Antibody Fv substitutions against a Niveispirillum RelE/ParE family toxin

Target, a type II toxin-antitoxin system toxin: MPLVEFSQQADRDLIIIWRFIADNNKAAADALVRKLGKSARLYAQNPAMGRLSPQLGADIRCFPLGRYLIFYRPQPDGILVIRILHAARDIDAEFPHD

Starting Fv: VH: QVQLQQSGAELSKPGASVKMSCKASGYTFTSNYMHWIKQRPGQGLEWIGYIEPGDGKTEYNQNFKDKATLTADKSSSTAYMELSSLTSEDSAVYYCARDNYGLDYWGQGTTLTVSS VL: DIQLTQSPSSLAVSAGDNVTMSCKSSQSLLLELLRKNLLAWYQQKPGQSPKLLIYWASNRYSGVPDRFTGSGSGTDFTLTISRVQVEDLAIYYCHQDYSKATFGGGTKLEIK

Here is the predicted structure of the unmutated complex.
């Protein structure tokens, strides 16, 4: 089964998003996390499906989920989710430069 | 380096309002939620609320919903808290703190004294 | 609201002792979908702002000495300080951000 892994930063990103929604609607927050998990498993089966984002780093790809963008790197056995960011944010500022 | 610089001590009278500031530097201001925390003399920490600086969305402790108003100015990287209808119960140190892996950076605190 | 109860409220120990303090939550802080306990520990030395020690119940924040250990899950959490040093004199607070953040009442650590 293809692996979906989350970086520590992606875990933080998702917890902050979940908590913000859950403070008013826990069911909606839980639903978002479940949708992300389902979509990430789909992309783990076909890692080239996501849109290339080479301006953010080599081999970084992304897919949308609602108003969020999920950034990942393909892996031999699936994907590594590296960031989860609101689509309207300054995405260049959220990525470290090599 | 990350720094949260809060505005100076305030002396106010009952019934007035006060607005204090928290200027962020060393990181992208809109990347992290900003929290505010109250600490009365000799007492523990009490969460007031947070703001998402990017879109201005807020969440409040119910006890502060009619007391505190949180705003942010992206252009100056500054978060603000306004306290209204001041009473002696509002005399405390007020902290701003950045939400990251927990509240990882705190301002130095702003002391508010409300006296007649 | 989620209540956090810390015990003991204060304790005094000798330098070099090991100490343990408790934080109990009225509700589980385990976010099961992500397998994370949304509980943190803060240290506040006299006259200073609080400082993050532990996040997600057991993760030591950068720069925190390894003598500070967080453990526990669900509703029961523990902060352990091994080989207590004089500079560890502080009040220690637990904090949850599972639902509308709250702080515990604190545990005051004194060095005799």
């Amino acid at each position: 089964m293809p692996l979906v892994e989350f970086s520590q930063q992606a875990d933080r990103d998702l917890i902050i998003i979940w908590r913000f929604i859950a403070d008013n609607n826990k069911a909606a927050a839980d639903a978002l996390v479940r949708k992300l998990g389902k979509s990430a498993r789909l992309y783990a089966q076909n890692p080239a499906m996501g849109r290339l984002s080479p301006q953010l780093g080599a081999d970084i790809r992304c897919f949308p989920l609602g108003r969020y963008l999920i950034f990942y790197r393909p892996q031999p056995d699936g994907i590594l989710v590296i960031r989860i960011l609101h689509a309207a944010r300054d995405i260049d500022a959220e990525f470290p430069h090599d | 380096q990350v720094q949260l610089q809060q505005s100076g001590a305030e002396l106010s009278k009952p019934g007035a309002s006060v607005k204090m500031s928290c200027k962020a530097s060393g990181y992208t201001f809109t990347s992290n939620y900003m929290h505010w925390i109250k600490q009365r003399p000799g007492q523990g920490l009490e969460w007031i609320g947070y703001i998402e600086p990017g879109d201005g969305k807020t969440e409040y402790n119910q006890n502060f919903k009619d007391k505190a108003t949180l705003t942010a100015d992206k252009s100056s990287s500054t978060a603000y808290m306004e306290l209204s209808s001041l009473t002696s119960e509002d005399s405390a140190v007020y902290y701003c703190a950045r939400d990251n892996y927990g509240l990882d950076y705190w301002g130095q605190g702003t002391t508010l004294t409300v006296s007649s | 609201d989620i209540q956090l109860t810390q015990s003991p409220s204060s304790l005094a120990v000798s330098a070099g002792d090991n100490v343990t303090m408790s934080c109990k939550s009225s509700q589980s802080l385990l976010l099961e979908l992500l397998r994370k306990n949304l509980l943190a520990w803060y240290q506040q030395k006299p006259g200073q702002s609080p400082k993050l020690l532990i996040y997600w119940a057991s993760n030591r924040y950068s720069g925190v000495p390894d003598r500070f250990t967080g453990s526990g899950s669900g509703t029961d959490f523990t902060l352990t300080i091994s080989r207590v040093q004089v500079e560890d004199l502080a009040i220690y607070y637990c904090h949850q951000d599972y639902s509308k953040a709250t702080f515990g009442g604190g545990t005051k650590l004194e060095i005799k």

The site is mostly helical. It includes a hydrophobic patch (Leu14, Ile15, Ile16, Trp18, Phe20, Val33) bordered by Gln8, Gln9, Asp11, Arg12, Arg19 and Asp23. It extends to His86 on a strand, Ala88 and Arg89 in a loop, and Ala93 and Glu94 in a later helix.

Antibody residues are marked VH or VL and numbered sequentially along each chain; unmarked residues are the target's. Each mutant is built on and compared with the parent, the best design so far. All structures and effects on binding described here come from computation, not experiment.

1. VH Lys57Tyr/Asp99His gives a large predicted loss. In the parent, VH Lys57 in CDR-H2 rests against Phe20, and VH Asp99 in CDR-H3 forms a salt bridge with Arg19. Histidine cannot supply that negative charge, but the mutant has no reliable pose and the two effects cannot be separated.

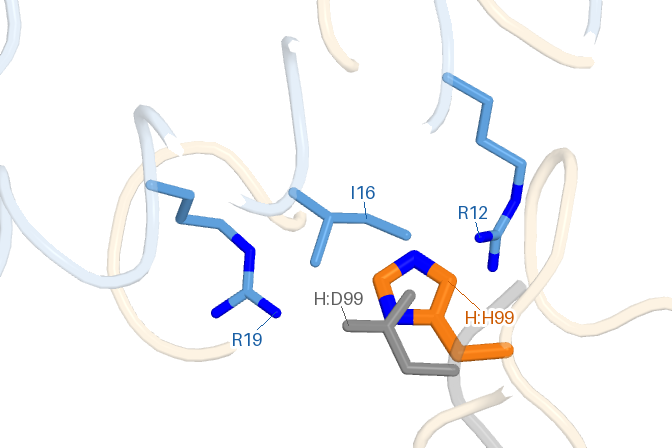
VH Asp99His near Arg12, Ile16 and Arg19, with the old side chain gray, the new one orange and target residues blue. Here and below, any dashes link polar atoms that lie close in one sampled model; the text goes by what most predictions agree on, which may be fewer bonds.

2. VH Lys57Asp underperforms badly in silico. The lysine lies near the like-charged Arg67, so an acid might seem a better fit, yet no dependable complex emerges. The lysine's long chain against Phe20 may matter more than the repulsion.

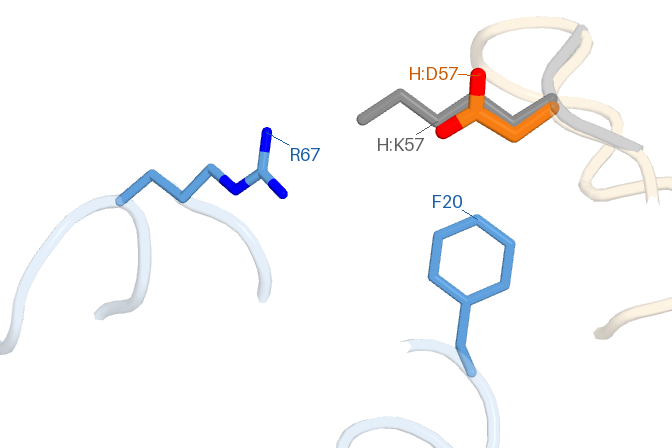
VH Lys57Asp beside Phe20 and Arg67, with the mutant laid onto the parent's pose.

3. VH Asp55Phe brings a predicted gain and becomes the parent. The CDR-H2 aspartate has no consistent partner, whereas phenylalanine packs against Phe20 and His86, plausibly burying more nonpolar surface. The backbone of VL Asp97 also gains a hydrogen bond to Arg19, although VH Tyr33 and VH Tyr50 lose their packing.

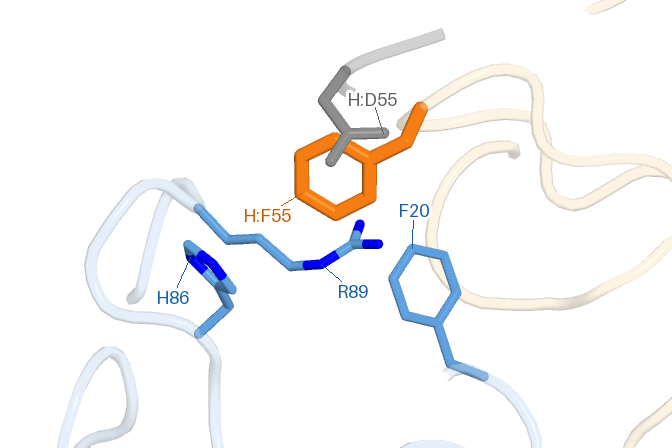
VH Asp55Phe with Phe20, His86 and Arg89.

4. VH Tyr33Lys with VL Leu34Trp/Tyr55Trp produces a large predicted loss. In the parent, VH Tyr33 only grazes Ile16 and Phe20, VL Leu34 fits against Leu14 and Ile15, and the framework residue VL Tyr55 packs against and hydrogen-bonds to Gln8. The tryptophans may be too bulky, but without a credible pose the cause stays open.

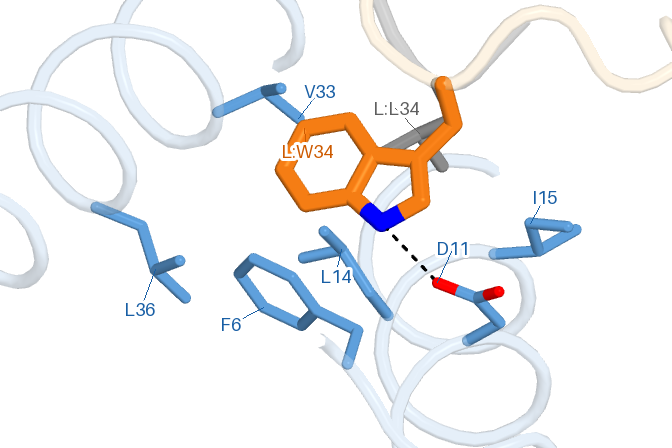
VL Leu34Trp among target residues including Asp11, Leu14, Ile15 and Val33.

5. VH Phe55Glu/Tyr101Phe with VL Tyr98Asp falls far below the parent in silico. Acids replace the rings that cover Phe20 and His86 (VH Phe55) and Trp18 (VL Tyr98). VH Tyr101, which hydrogen-bonds to Gln9 and the backbone of Gln8 and Gln9, loses its hydroxyl. Any of these could contribute, and the mutant cannot be placed with confidence.

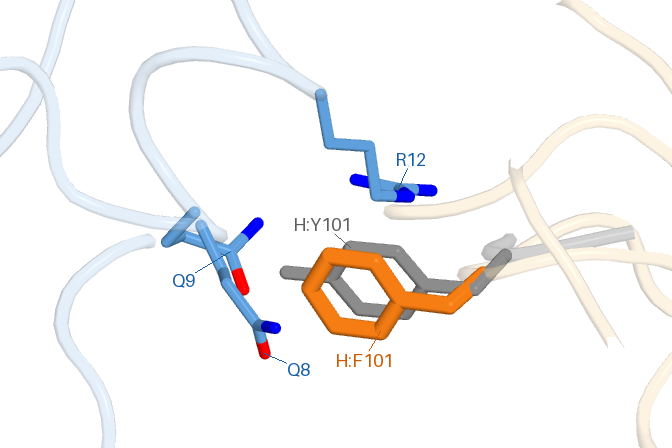
VH Tyr101Phe with Gln8, Gln9 and Arg12.

6. VH Asn32Gln with VL Lys36Tyr/Leu38Tyr shows a large predicted loss. VH Asn32 only skims Arg12 in the parent, but both CDR-L1 residues pack against Ile15, and VL Lys36 pairs with Asp11. Tyrosines remove that salt bridge and may crowd Ile15, though no reliable pose is available to check.

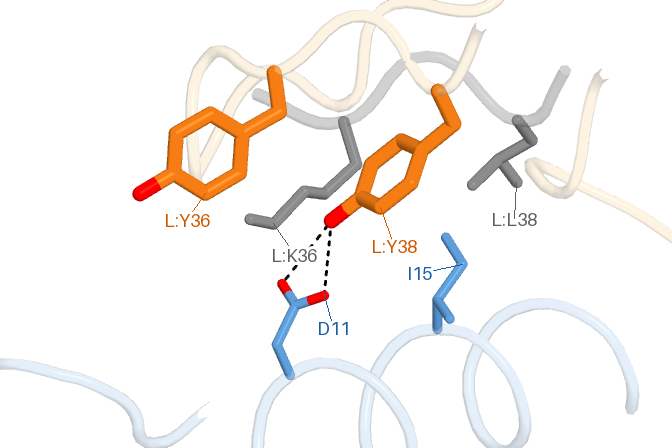
VL Lys36Tyr/Leu38Tyr with Asp11 and Ile15.

7. VH Ser31Ala underperforms the parent in silico. The CDR-H1 serine hydrogen-bonds to Glu94, which alanine scarcely reaches. VH Tyr101 also loses its bonds to the backbone of Gln8 and Gln9, while VH Phe55 gains contact with Arg89. The hydroxyl seems useful in this parent, where it helps tether the loop to Glu94.

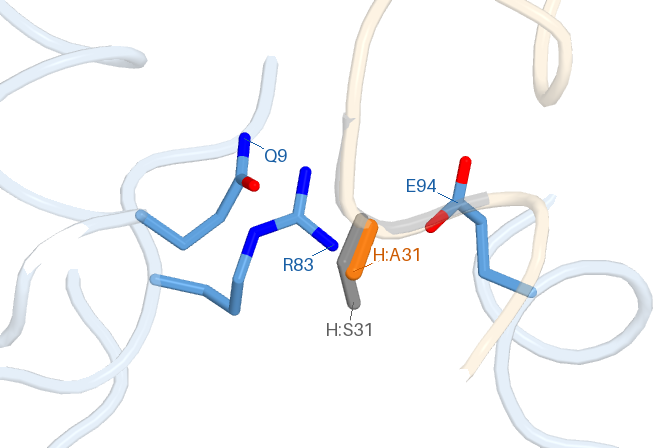
VH Ser31Ala with Gln9, Arg83 and Glu94, with the parent laid onto the mutant's pose.

8. VL Tyr55Gln results in a predicted loss. Tyrosine both packs against Gln8 and hydrogen-bonds to it; glutamine keeps no stable contact, and the Fv binds differently in the model. Although glutamine can form hydrogen bonds, it probably lacks the reach and rigidity needed here.

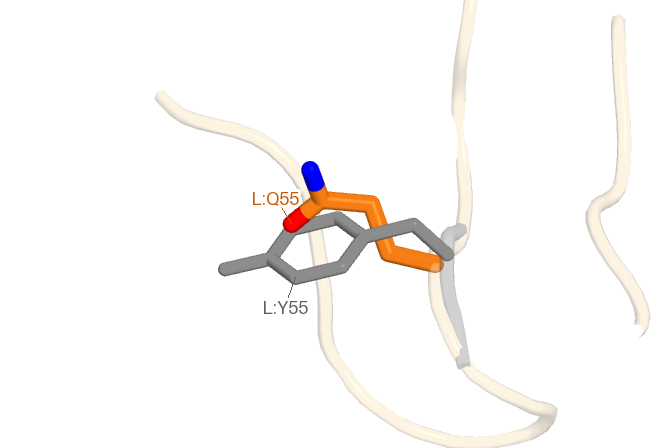
VL Tyr55Gln, with the parent laid onto the mutant's pose and no target residue close enough to draw.

9. For VH Thr28Ser/Tyr50Phe/Phe55Tyr, the predicted loss is large. VH Ser28 gives up a marginal contact with Ala93 and Glu94, VH Phe50 lacks the hydroxyl that bonds to Asp23, and VH Tyr55 lies against Arg89 instead of Phe20 and His86. The pose shifts, breaking the links from VH Ser31 to Glu94 and VH Asp99 to Arg19. New salt bridges, from VH Glu59 to Arg19 and VL Asp97 to Arg12, apparently do not compensate.

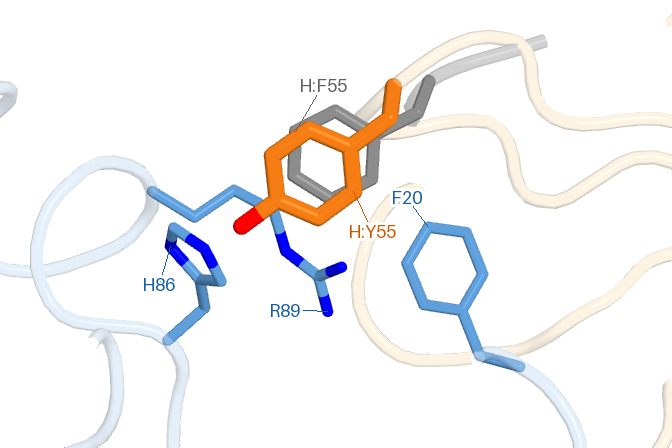
VH Phe55Tyr with Phe20, His86 and Arg89.

10. VH Asn32His/Gly54Ser leaves predicted binding about level, so the parent stays. Glancing contacts become hydrogen bonds, from VH His32 to Arg12 and VH Ser54 to Arg89, while the VL Asp97 backbone loses its bond to Arg19. The new bonds may do little more than replace bonds to water.

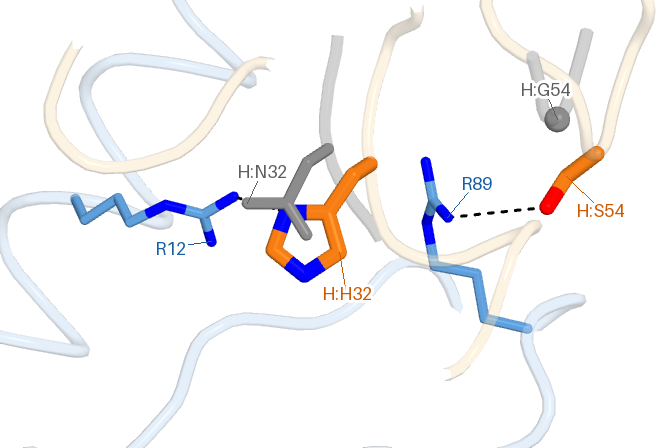
VH Asn32His/Gly54Ser with Arg12 and Arg89.

11. VH Asp99Glu with VL Leu38Phe underperforms by a wide margin in silico. Glutamate keeps the charge that pairs with Arg19 but lengthens the side chain, while phenylalanine adds bulk where leucine meets Ile15. No trustworthy pose is found. Like mutant 6, this one puts a ring at VL position 38, hinting at limited room.

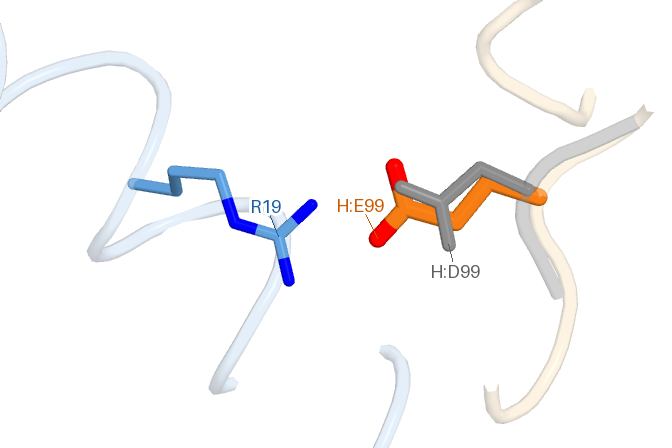
VH Asp99Glu beside Arg19, with the mutant laid onto the parent's pose.

12. VH Asp99Glu with VL Leu33Phe outperforms the parent in silico, and both substitutions are carried forward. VH Glu99 keeps the Arg19 salt bridge. VL Leu33 lies against Asp30, Val33 and Arg34, whereas phenylalanine settles against Leu14, Trp18 and Val33, a more hydrophobic setting. VH Phe55 trades Phe20 for Ala88 and Arg89. Neither substitution is isolated, but the tolerated glutamate points to VL Leu38Phe as the likelier problem in mutant 11.

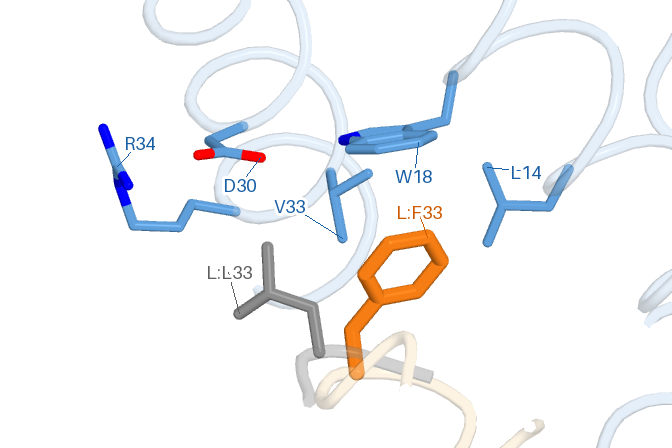
VL Leu33Phe with Leu14, Trp18, Asp30, Val33 and Arg34.

13. VH Ser31Ala/Tyr33Leu/Gly54His yields a predicted gain, making this the new parent. VH His54 packs against Arg89, which glycine hardly reaches, and hydrogen-bonds to the Ala88 backbone. VH Leu33 gives up the tyrosine's packing on Ile16 and only brushes Arg19, and VH Tyr50 loses its bond to Asp23. VH Ala31 packs against Glu94, while VH Thr30 takes over the hydrogen bond and VH Thr28 bonds to the Ala93 backbone. That handover may explain why the alanine, costly in mutant 7, is tolerated here. The credit belongs to the set.

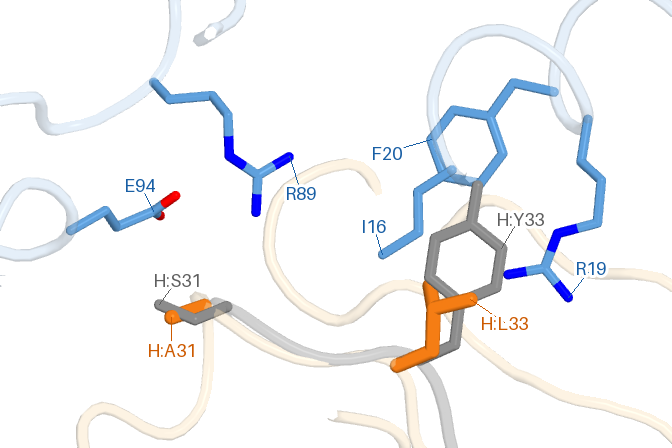
VH Ser31Ala/Tyr33Leu with Ile16, Arg19, Phe20, Arg89 and Glu94.

14. VH Lys57Ile/Glu99Asp with VL Phe33Leu leads to a large predicted loss. It reverses mutant 12, shortening the acid at Arg19 and removing the ring from Leu14, Trp18 and Val33. It also replaces VH Lys57, which now both packs against Phe20 and hydrogen-bonds to its backbone. No convincing pose results, as with the earlier replacements of this lysine, though the reversions may contribute.

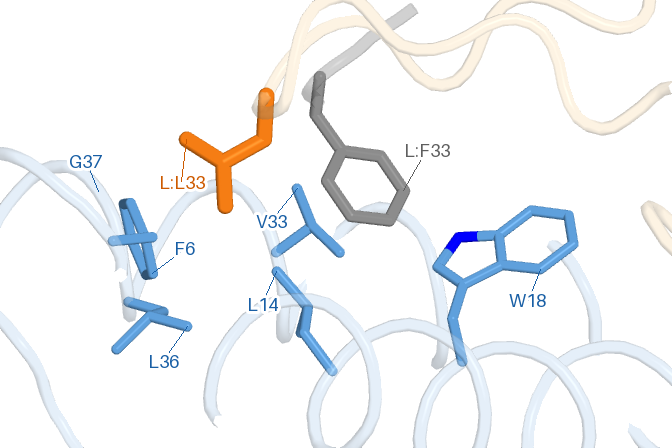
VL Phe33Leu among target residues including Leu14, Trp18 and Val33.

15. VH Thr28Gln performs about the same in silico and is not kept. Glutamine still packs against Ala93 but loses threonine's hydrogen bond to its backbone, suggesting that this peripheral bond contributes little.

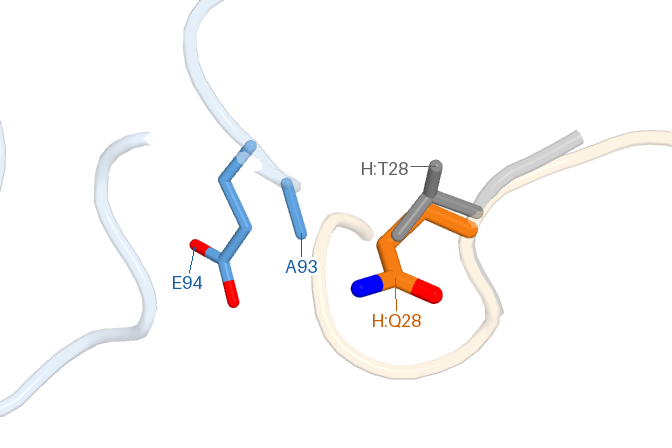
VH Thr28Gln with Ala93 and Glu94.

16. VH Thr30Asn/Glu52Arg with VL Leu31Tyr comes out at a large predicted loss. VH Asn30 loses the hydrogen bonds to Arg89 and Glu94, and VH Arg52 turns a salt bridge with Arg89 into a close pairing of like charges. VL Tyr31 preserves the leucine's packing against Ile15 and Trp18, so the VH substitutions are the likelier cause.

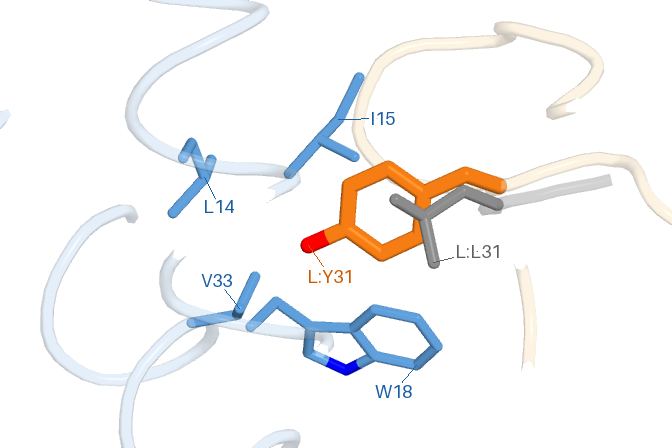
VL Leu31Tyr with Leu14, Ile15, Trp18 and Val33.

The best design is mutant 13, carrying VH Ser31Ala/Tyr33Leu/Gly54His/Asp55Phe/Asp99Glu and VL Leu33Phe. It has a confidently modelled interface and far outperforms the starting Fv in silico.

Final Fv: VH: QVQLQQSGAELSKPGASVKMSCKASGYTFTANLMHWIKQRPGQGLEWIGYIEPHFGKTEYNQNFKDKATLTADKSSSTAYMELSSLTSEDSAVYYCARENYGLDYWGQGTTLTVSS VL: DIQLTQSPSSLAVSAGDNVTMSCKSSQSLLLEFLRKNLLAWYQQKPGQSPKLLIYWASNRYSGVPDRFTGSGSGTDFTLTISRVQVEDLAIYYCHQDYSKATFGGGTKLEIK

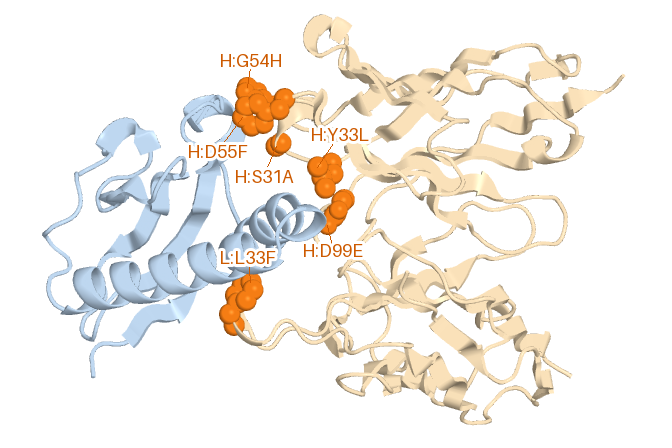
The final complex, with the target pale blue, the Fv pale orange and side chains that differ from the start as orange spheres.

The predictions favor hydrophobic cover for Leu14, Ile15, Trp18 and Val33, with leucines at VL 31, 34 and 38 and rings at VL 33 and 98. Around Gln8, Gln9 and Arg12, they favor aromatics that pack and often hydrogen-bond: VL Tyr55, VL Trp56 and VH Tyr101. His86, Ala88 and Arg89 suit the rings of VH His54 and VH Phe55, and Phe20 suits VH Tyr50 and the long VH Lys57.

Charged target residues are best met with opposite charges: VH Glu99 and VL Asp97 at Arg19, VH Glu52 at Arg89, and VL Lys36 at Asp11. Glu94 appears to want a hydrogen-bond donor, supplied from VH 30 or 31.

The predictions argue against replacing VH Lys57 or VL Tyr55. Less certainly, since the evidence comes from combined substitutions, they disfavor rings at VL 34, 36 and 38, a positive charge facing Arg89, and acids in place of packing aromatics. Extra hydrogen bonds alone bring no reliable predicted gain.